The target is a YlbF family regulator from Clostridia.

Target sequence: MILEKARELGIALSESDEFINMTRTREAMEADTQLMDELNEYNAMQESIARLLTMDGDNQAEIQQMSRDIERLHDELIANETFRAMLEAQAEFQQLMKRVNAIIGMCIGAENRAEETDGGEDDEGGCGGCSGCCANCSGCH

Starting binder sequence: SPASRRAAARLAKAPEPLMRIMRIRMQLEVFSLRRAGLDEEADEVERESLEDMEEFKESMEALIEVLQ

Modelled complex:
């Protein structure tokens, strides 16, 4: 019964508008060879400047030029409509997953860990009569 | 079930490409914050984003497993 419901949830997620849109935008991004080249270049530049910063200091001009190139590519990427659509679609599906997980957490009591800033002893945040433990103590089963 | 396995196949294609995109999103956001001089905020975004990426990966893997 419970695993059957979990499978139904998984099927529904895979058929959701959020997942379908994320798949479409990812495929559009992957089909855009110029965008994919820019993304790969961005990754390579990030790795190269990180490496240069850990080496000797004789490469200051290279570091400054790479920093300007990374800034230019960053600005081009965030202006690219295909890439922004992918980022937006990914964020929407991630939010859907977070909401599903939060609902499950509320149902099984995981919410009490984030319910207050007070922890420890208080009965509002803790398992009241069991001091955070309910083995054979009162309040929890 | 055939529907369950079909859903697993669709979902199984998502984690690795999405993890790459989530990392790039983090890098772009961190870059913007550091350029604005907001280094503490950039550190927090980086930490939170890495936690979110791991949580997302684990959730997707668990879901795919149950569907198989």
């Amino acid at each position: 019964m419970i695993l059957e419901k979990a499978r139904e949830l998984g099927i529904a997620l895979s058929e959701s508008d959020e997942f379908i849109n994320m798949t479409r935008t990812r495929e559009a991004m992957e089909a855009d060879t110029q965008l994919m080249d820019e993304l790969n270049e961005y990754n390579a530049m990030q790795e190269s400047i990180a490496r240069l910063l850990t080496m000797d200091g004789d490469n200051q001009a290279e570091i400054q030029q790479m920093s300007r190139d990374i800034e230019r590519l960053h600005d081009e990427l965030i202006a690219n409509e295909t890439f922004r659509a992918m980022l937006e679609a990914q964020a929407e599906f991630q939010q859907l997953m977070k909401r599903v997980n939060a609902i499950i957490g509320m149902c099984i009591g995981a919410e009490n860990r984030a319910e207050e800033t007070d922890g420890g002893e208080d009965d509002e945040g803790g398992c009241g009569g069991c001091s955070g433990c309910c083995a054979n103590c009162s309040g929890c089963h | 079930s055939p529907a369950s396995r079909r859903a697993a196949a669709r979902l199984a294609k998502a984690p690795e490409p999405l993890m790459r995109i989530m990392r790039i999103r983090m890098q772009l956001e961190v870059f913007s914050l550091r350029r604005a001089g907001l280094d503490e905020e950039a550190d927090e975004v980086e930490r939170e984003s890495l936690e979110d990426m791991e949580e997302f990966k684990e959730s997707m893997e668990a879901l795919i497993e149950v569907l198989q």

Every structure and outcome here is a prediction, with no binding measurement behind it.

## Mutant 1

We begin with F31V/E55D, which ranks worse than its parent, the starting binder. The binder's F31 lies against the target's I70, E71 and H74, whereas valine only grazes the target's Y42 and Q46. Position 55 has little contact to lose. The missing ring is the likelier cause, though the edits are not tested apart.

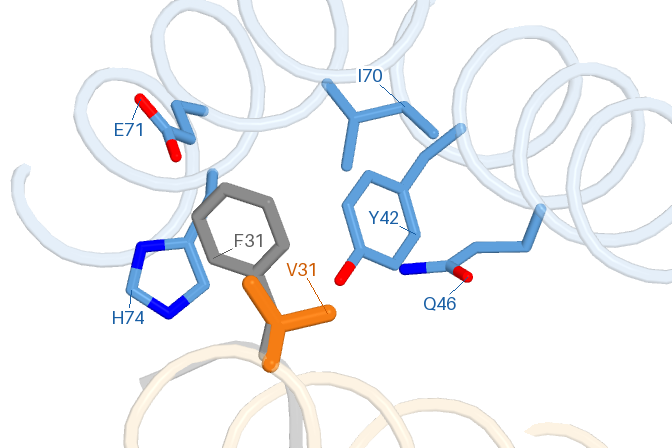
F31V beside the target's I70, E71 and H74, with the old side chain in gray, the new one in orange and target residues in blue. Throughout, dashed lines are the polar contacts of just the one model drawn; the text goes by what most predictions agree on, which may be fewer bonds.

## Mutant 2

R20F/L63F is predicted to bind more tightly. On the binder's first helix, R20 only skims the target, while F20 settles against the target's L39, N40 and N43. The binder's Q27 also gains a hydrogen bond to N43.

On the second helix, L63 touches the target's G10, and F63 extends that contact to L9, L13 and M97. Glycine has no side chain, which plausibly leaves room for a ring among these hydrophobic neighbours. Either edit could supply the gain, and both are carried forward in the new parent.

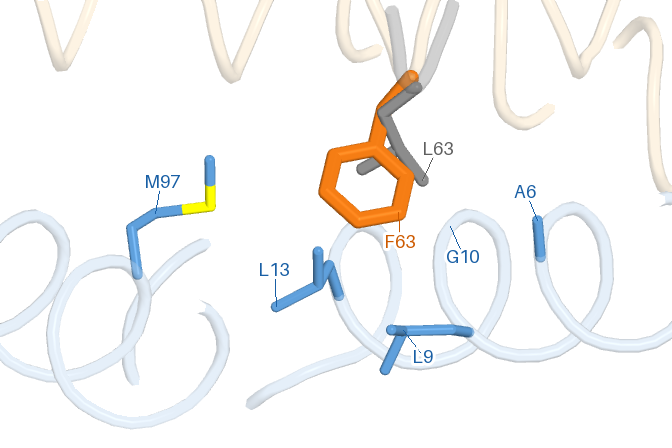
L63F among the target's L9, G10, L13 and M97.

## Mutant 3

With I21V/V66I, the ranking holds about level, so we keep the parent. Valine at binder position 21 still reaches the target's M29 and M86. Isoleucine at 66 keeps the target's R7 but loses A6. Both swaps preserve a branched hydrophobic side chain, which may be why little changes.

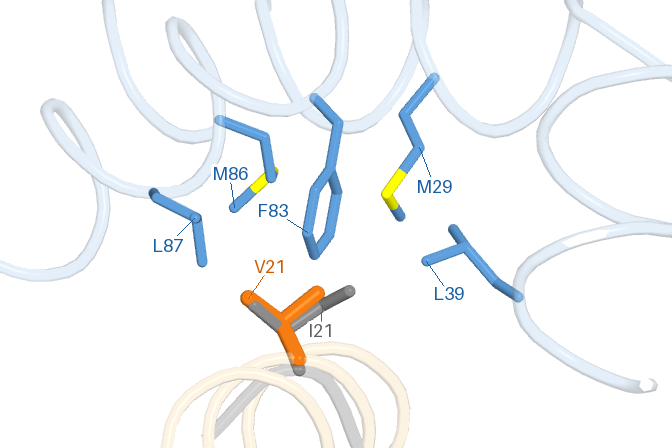
I21V near the target's M29 and M86.

## Mutant 4

R10Y/S59E ranks far worse. The binder's R10 forms a hydrogen bond with the target's S14 and a salt bridge with E15, and rests against F19. Tyrosine keeps F19 but trades the polar links for contact with T23 and R26, and the binder's A7, L11 and A14 each lose a contact. E59 retains serine's hydrogen bond to the target's N101. This suggests a disruption around the tyrosine, although the added negative charge at 59 could also matter.

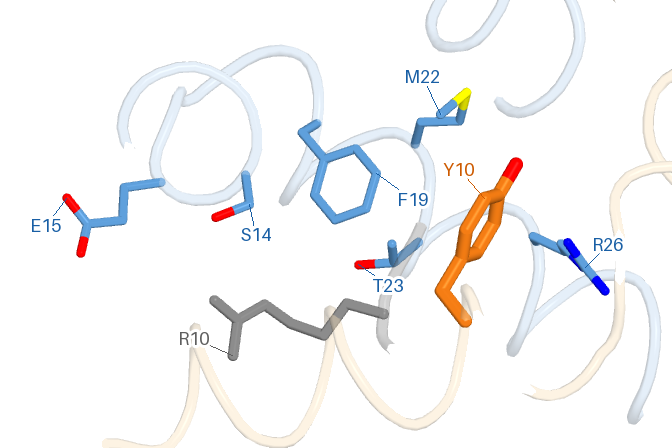
R10Y with the target's S14, E15, F19, T23 and R26.

## Mutant 5

Next is R23P/V66I, and it comes out far behind in the prediction. The binder's R23 only brushes the target's N43, but it sits within the first helix, where proline cannot donate the usual backbone hydrogen bond. Its neighbours F20, I24 and R25 all lose target contacts. I66 touches the target's L3 and R7, and was tolerated in mutant 3, so we suspect that proline distorts the helix.

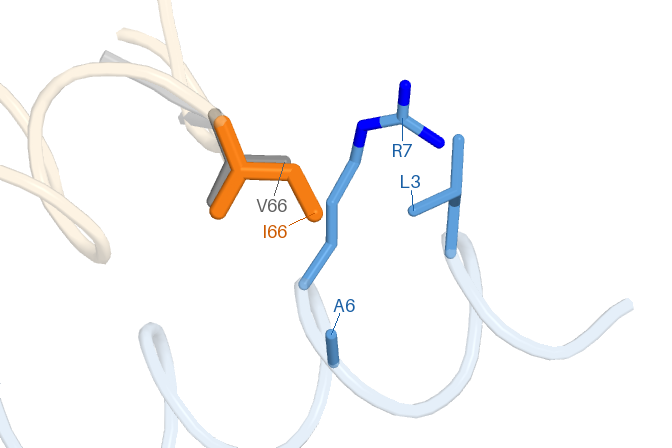
V66I beside the target's L3, A6 and R7.

## Mutant 6

L28I/E55R leaves the prediction essentially unchanged, and the parent stays. The binder's L28 sits in a largely hydrophobic patch formed by the target's Y42, H74, L77, I78 and F83. Isoleucine keeps all of these but L77. Position 55 holds no lasting contact with either charge, so its reversal probably matters little.

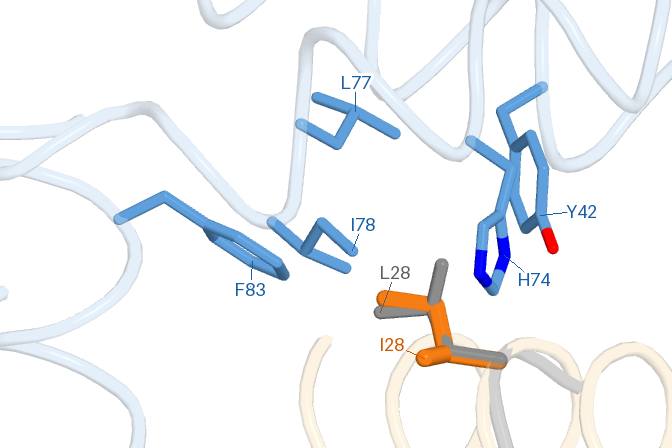
L28I among the target's Y42, H74, L77, I78 and F83.

## Mutant 7

I21V/D52G also ranks about level with the parent. The binder's V21 again meets the target's M29 and M86, now with Q90 too. Glycine at 52 gives up aspartate's salt bridge to the target's K98. Since I21V has already appeared in a neutral pair, that bridge looks dispensable.

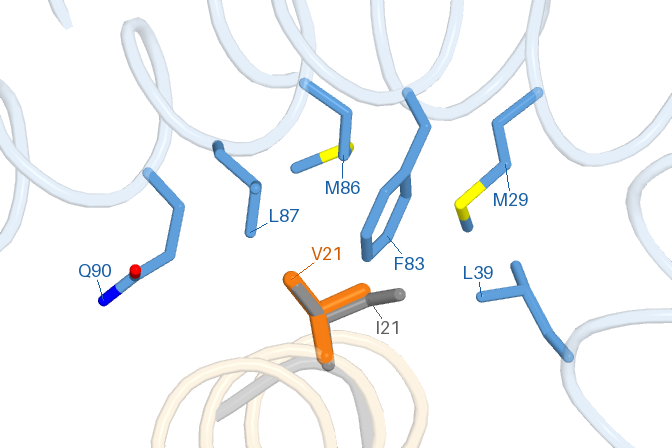
I21V with the target's M29, M86 and Q90.

## Mutant 8

For R10K/E16P, predicted binding is about the same. Lysine at binder position 10 stays against the target's F19 but loses arginine's links to S14 and E15. Those links appear optional, at least while a long, positive side chain remains. Position 16 has no persistent target contact before or after, and it tolerates proline here.

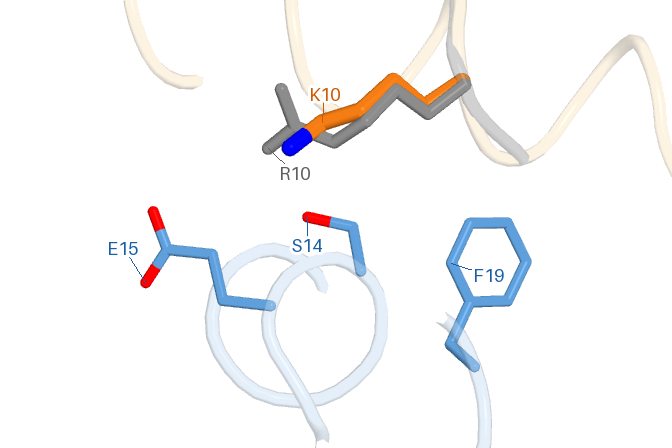
R10K near the target's S14, E15 and F19.

## Mutant 9

R10H/F56N is predicted to bind more weakly. Histidine at 10 loses the target's S14 and E15 and hardly reaches F19. On the second helix, the binder's F56 covers the target's F93, Q94 and M97, and the smaller, polar asparagine leaves that surface mostly bare. Both edits remove packing, so we cannot divide the cost between them.

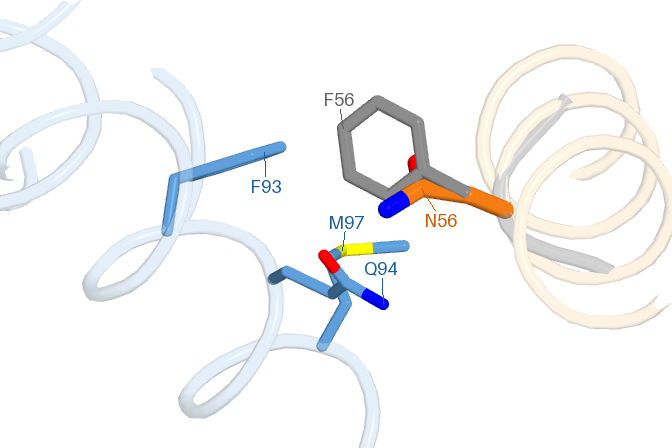
F56N opposite the target's F93, Q94 and M97.

## Mutant 10

R23T/L67W brings a large drop in the ranking. Threonine at 23 skims the target's N43 much as arginine does. Near the binder's C terminus, L67 lies against the target's R7 and G10, while tryptophan shifts to G10 and I11. The binder's A7 loses I11, and its R10 loses S14 and F19. The bulky ring may crowd out the first helix, though threonine's weaker helix preference could contribute.

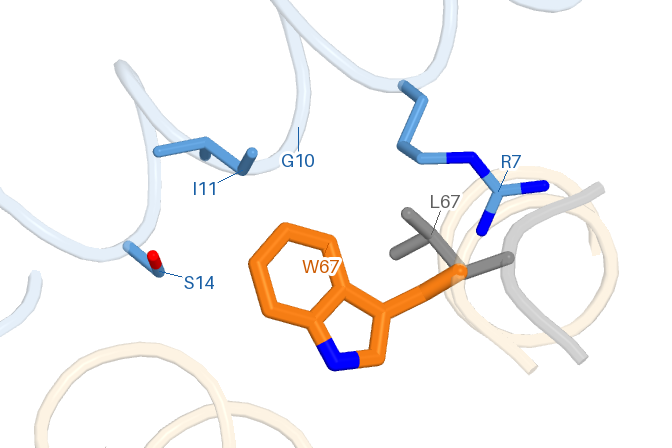
L67W with the target's R7, G10, I11 and S14.

## Mutant 11

With L11F/L28F, the binder comes out behind in the prediction. F11 adds the target's G10 and L13 to leucine's S14 and F19, and F28 touches the same target residues as L28. Elsewhere, the binder's I24 loses Y42 and its M60 loses M97. The rings may be too large for these sites, but the contacts alone do not settle it.

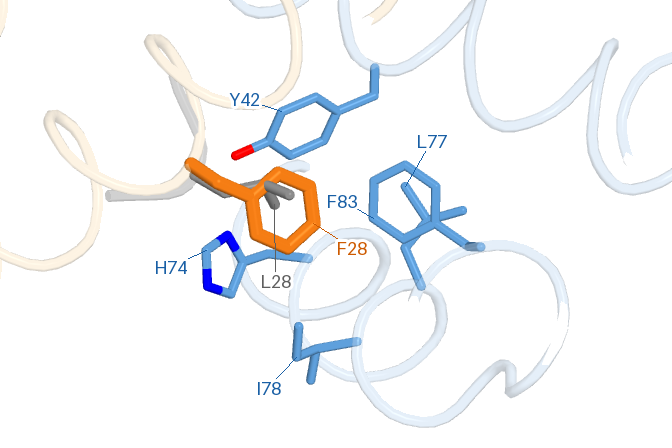
L28F among the target's Y42, H74, L77, I78 and F83.

## Mutant 12

M22N/F56Y ranks below the parent. The binder's M22 leans on the target's Q90, and asparagine instead forms hydrogen bonds to Q90 and Q94, while the binder's R25 loses its own bond to Q90. Tyrosine at 56 keeps the target's Q94 and M97 but loses F93. The new polar contacts apparently fail to repay what is lost.

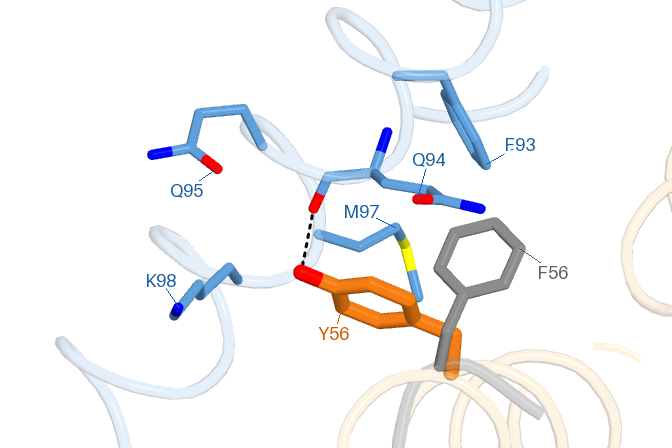
F56Y beside the target's F93, Q94 and M97.

## Mutant 13

A14V/L67D is predicted to bind much more weakly. Valine at 14 adds the target's M22 to alanine's contact with F19. Aspartate at 67 forms a salt bridge with the target's R7, but gives up leucine's packing against R7 and G10. A charge may be a poor substitute for that nonpolar cover, or valine may be too bulky for its site.

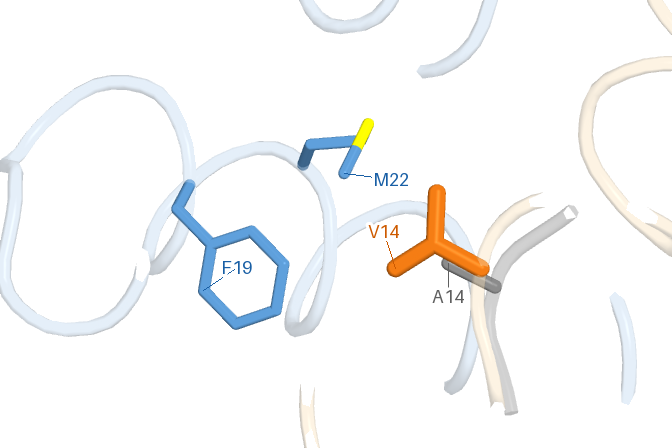
A14V against the target's F19 and M22.

## Mutant 14

The prediction puts I24V/D52W behind the parent. The binder's I24 nestles among the target's L39, Y42, N43 and F83, and the shorter valine scarcely reaches that patch. W52 replaces the salt bridge with packing against the target's Q94, M97 and K98 and a hydrogen bond to Q94, while the binder's F56 loses Q94 and its S59 loses N101. The bridge looked dispensable earlier, so a gap at 24 or crowding at 52 is the more plausible cause.

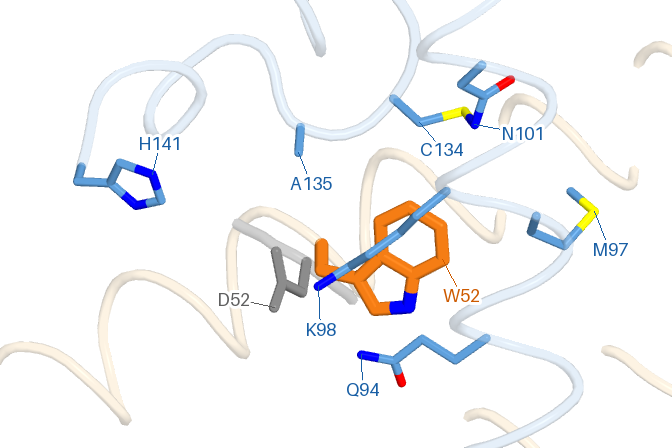
D52W with the target's Q94, M97, K98 and N101.

## Mutant 15

F20M/L28I ranks worse. Methionine at 20 gives up the ring's contacts with the target's L39, N40 and N43, and only brushes M36. I28 loses the target's L77 and I78. Because L28I was tolerated in mutant 6, the evidence leans toward the loss of F20 as the cause.

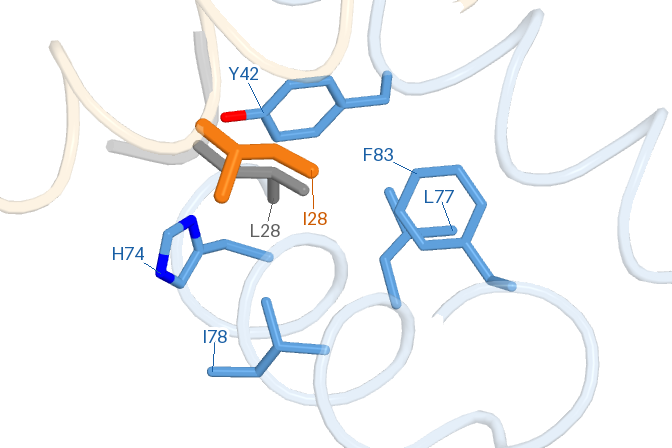
L28I with the target's Y42, H74, L77, I78 and F83.

## Mutant 16

Q27K/R35Q makes no clear difference to the ranking, and the parent stays. Lysine at 27 preserves glutamine's hydrogen bond to the target's N43 and its contact with Q46, and adds a salt bridge to E47. Glutamine at 35 loses arginine's bridges to the target's E71 and D75. The changes may cancel, or neither may count for much.

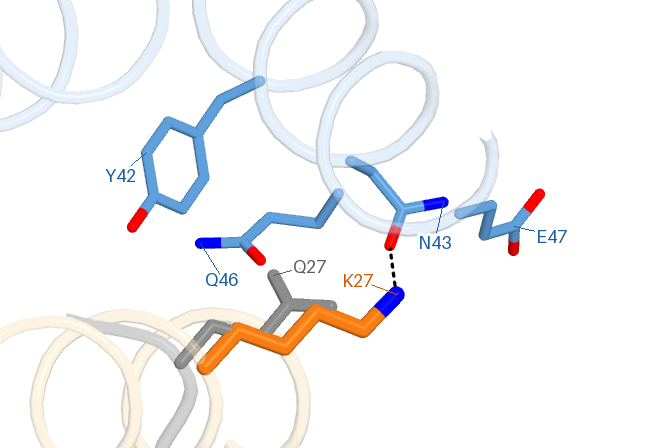
Q27K near the target's N43, Q46 and E47.

## Mutant 17

S32Q/R35E lands about even with the parent. The binder's Q32 loses serine's hydrogen bond to the target's H74, and E35 replaces the salt bridges with a like charge near the target's E71. We might expect a penalty, yet none is evident. These polar contacts probably contribute little, perhaps because water competes for them.

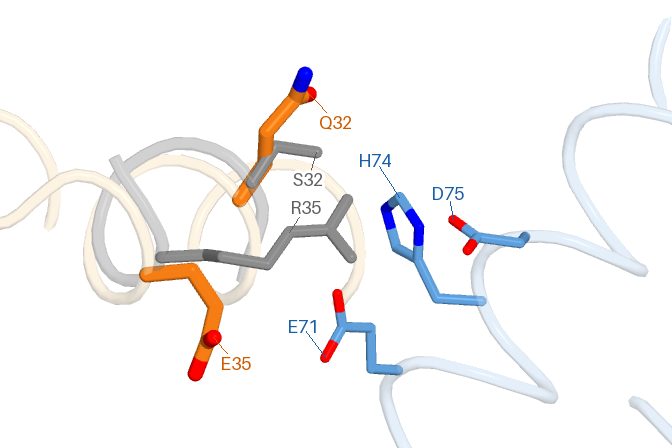
S32Q/R35E opposite the target's E71, H74 and D75.

## Mutant 18

P15L/V66I comes out ahead in the prediction, and both edits pass into the new parent. Neither proline nor leucine at binder position 15 holds a lasting target contact. I66 trades the target's A6 for L3, keeps R7 and adds a backbone hydrogen bond to it. The binder's R10 also gains packing against the target's S14, and its I21 against Q90.

V66I brought no gain in its earlier pairings, so removing the proline may help by letting the first helix settle. That remains an inference, since P15L is not tested alone.

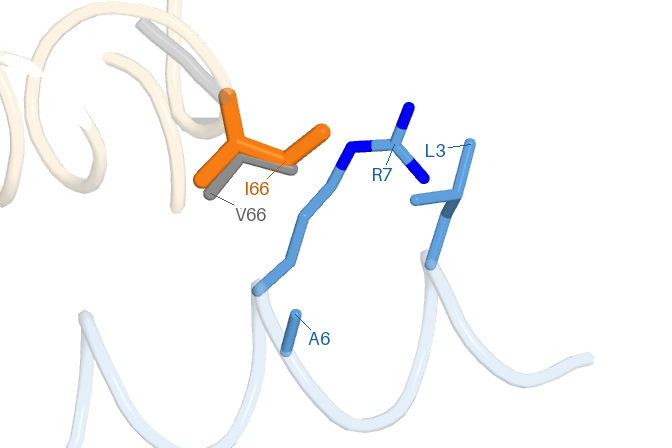
V66I with the target's L3, A6 and R7.

## Mutant 19

F20M/Q27N is predicted to bind more weakly than this new parent. The binder's M20 only grazes the target's M29, M36 and N43. The shorter N27 keeps the target's Q46 but loses the hydrogen bond to N43. Both mutants carrying F20M fall behind, which supports a ring at 20, though the lost bond may add to the cost.

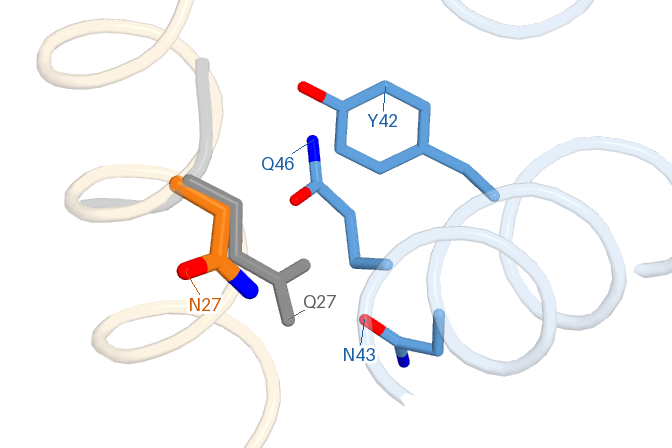
Q27N beside the target's Y42, N43 and Q46.

## What the predictions favor

The best design is mutant 18, carrying P15L/R20F/L63F/V66I. It ranks far better than the start, and its interface is predicted with confidence.

Final binder sequence: SPASRRAAARLAKALEPLMFIMRIRMQLEVFSLRRAGLDEEADEVERESLEDMEEFKESMEAFIEILQ

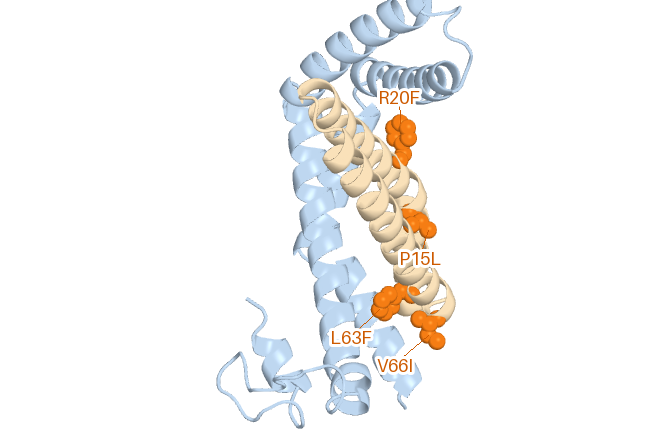
The final complex, with the target in pale blue, the binder in pale orange and side chains that differ from the start as orange spheres.

The predictions favor well-fitted hydrophobic side chains on both binder helices, though paired edits leave individual contributions uncertain. On the first helix, they favor F20 against the target's L39, N40 and N43, I24 against L39, Y42 and F83, and F31 against I70, E71 and H74. Position 21 accepts isoleucine or valine, and 28 accepts leucine or isoleucine. Position 10 suits arginine or lysine beside the target's F19.

On the second helix, they favor F56 against the target's F93 and M97, F63 over G10 and its hydrophobic neighbours, and a branched nonpolar residue at 66 with L67 beside the target's R7. The polar contacts at binder positions 32, 35 and 52 appear negotiable.

The predictions argue against proline at 23, smaller side chains at 24, 31 or 56, and methionine in place of F20. They also discourage rings at 10, extra bulk at 11, 28 or 67, and trading the nonpolar contacts at 22 or 67 for polar ones.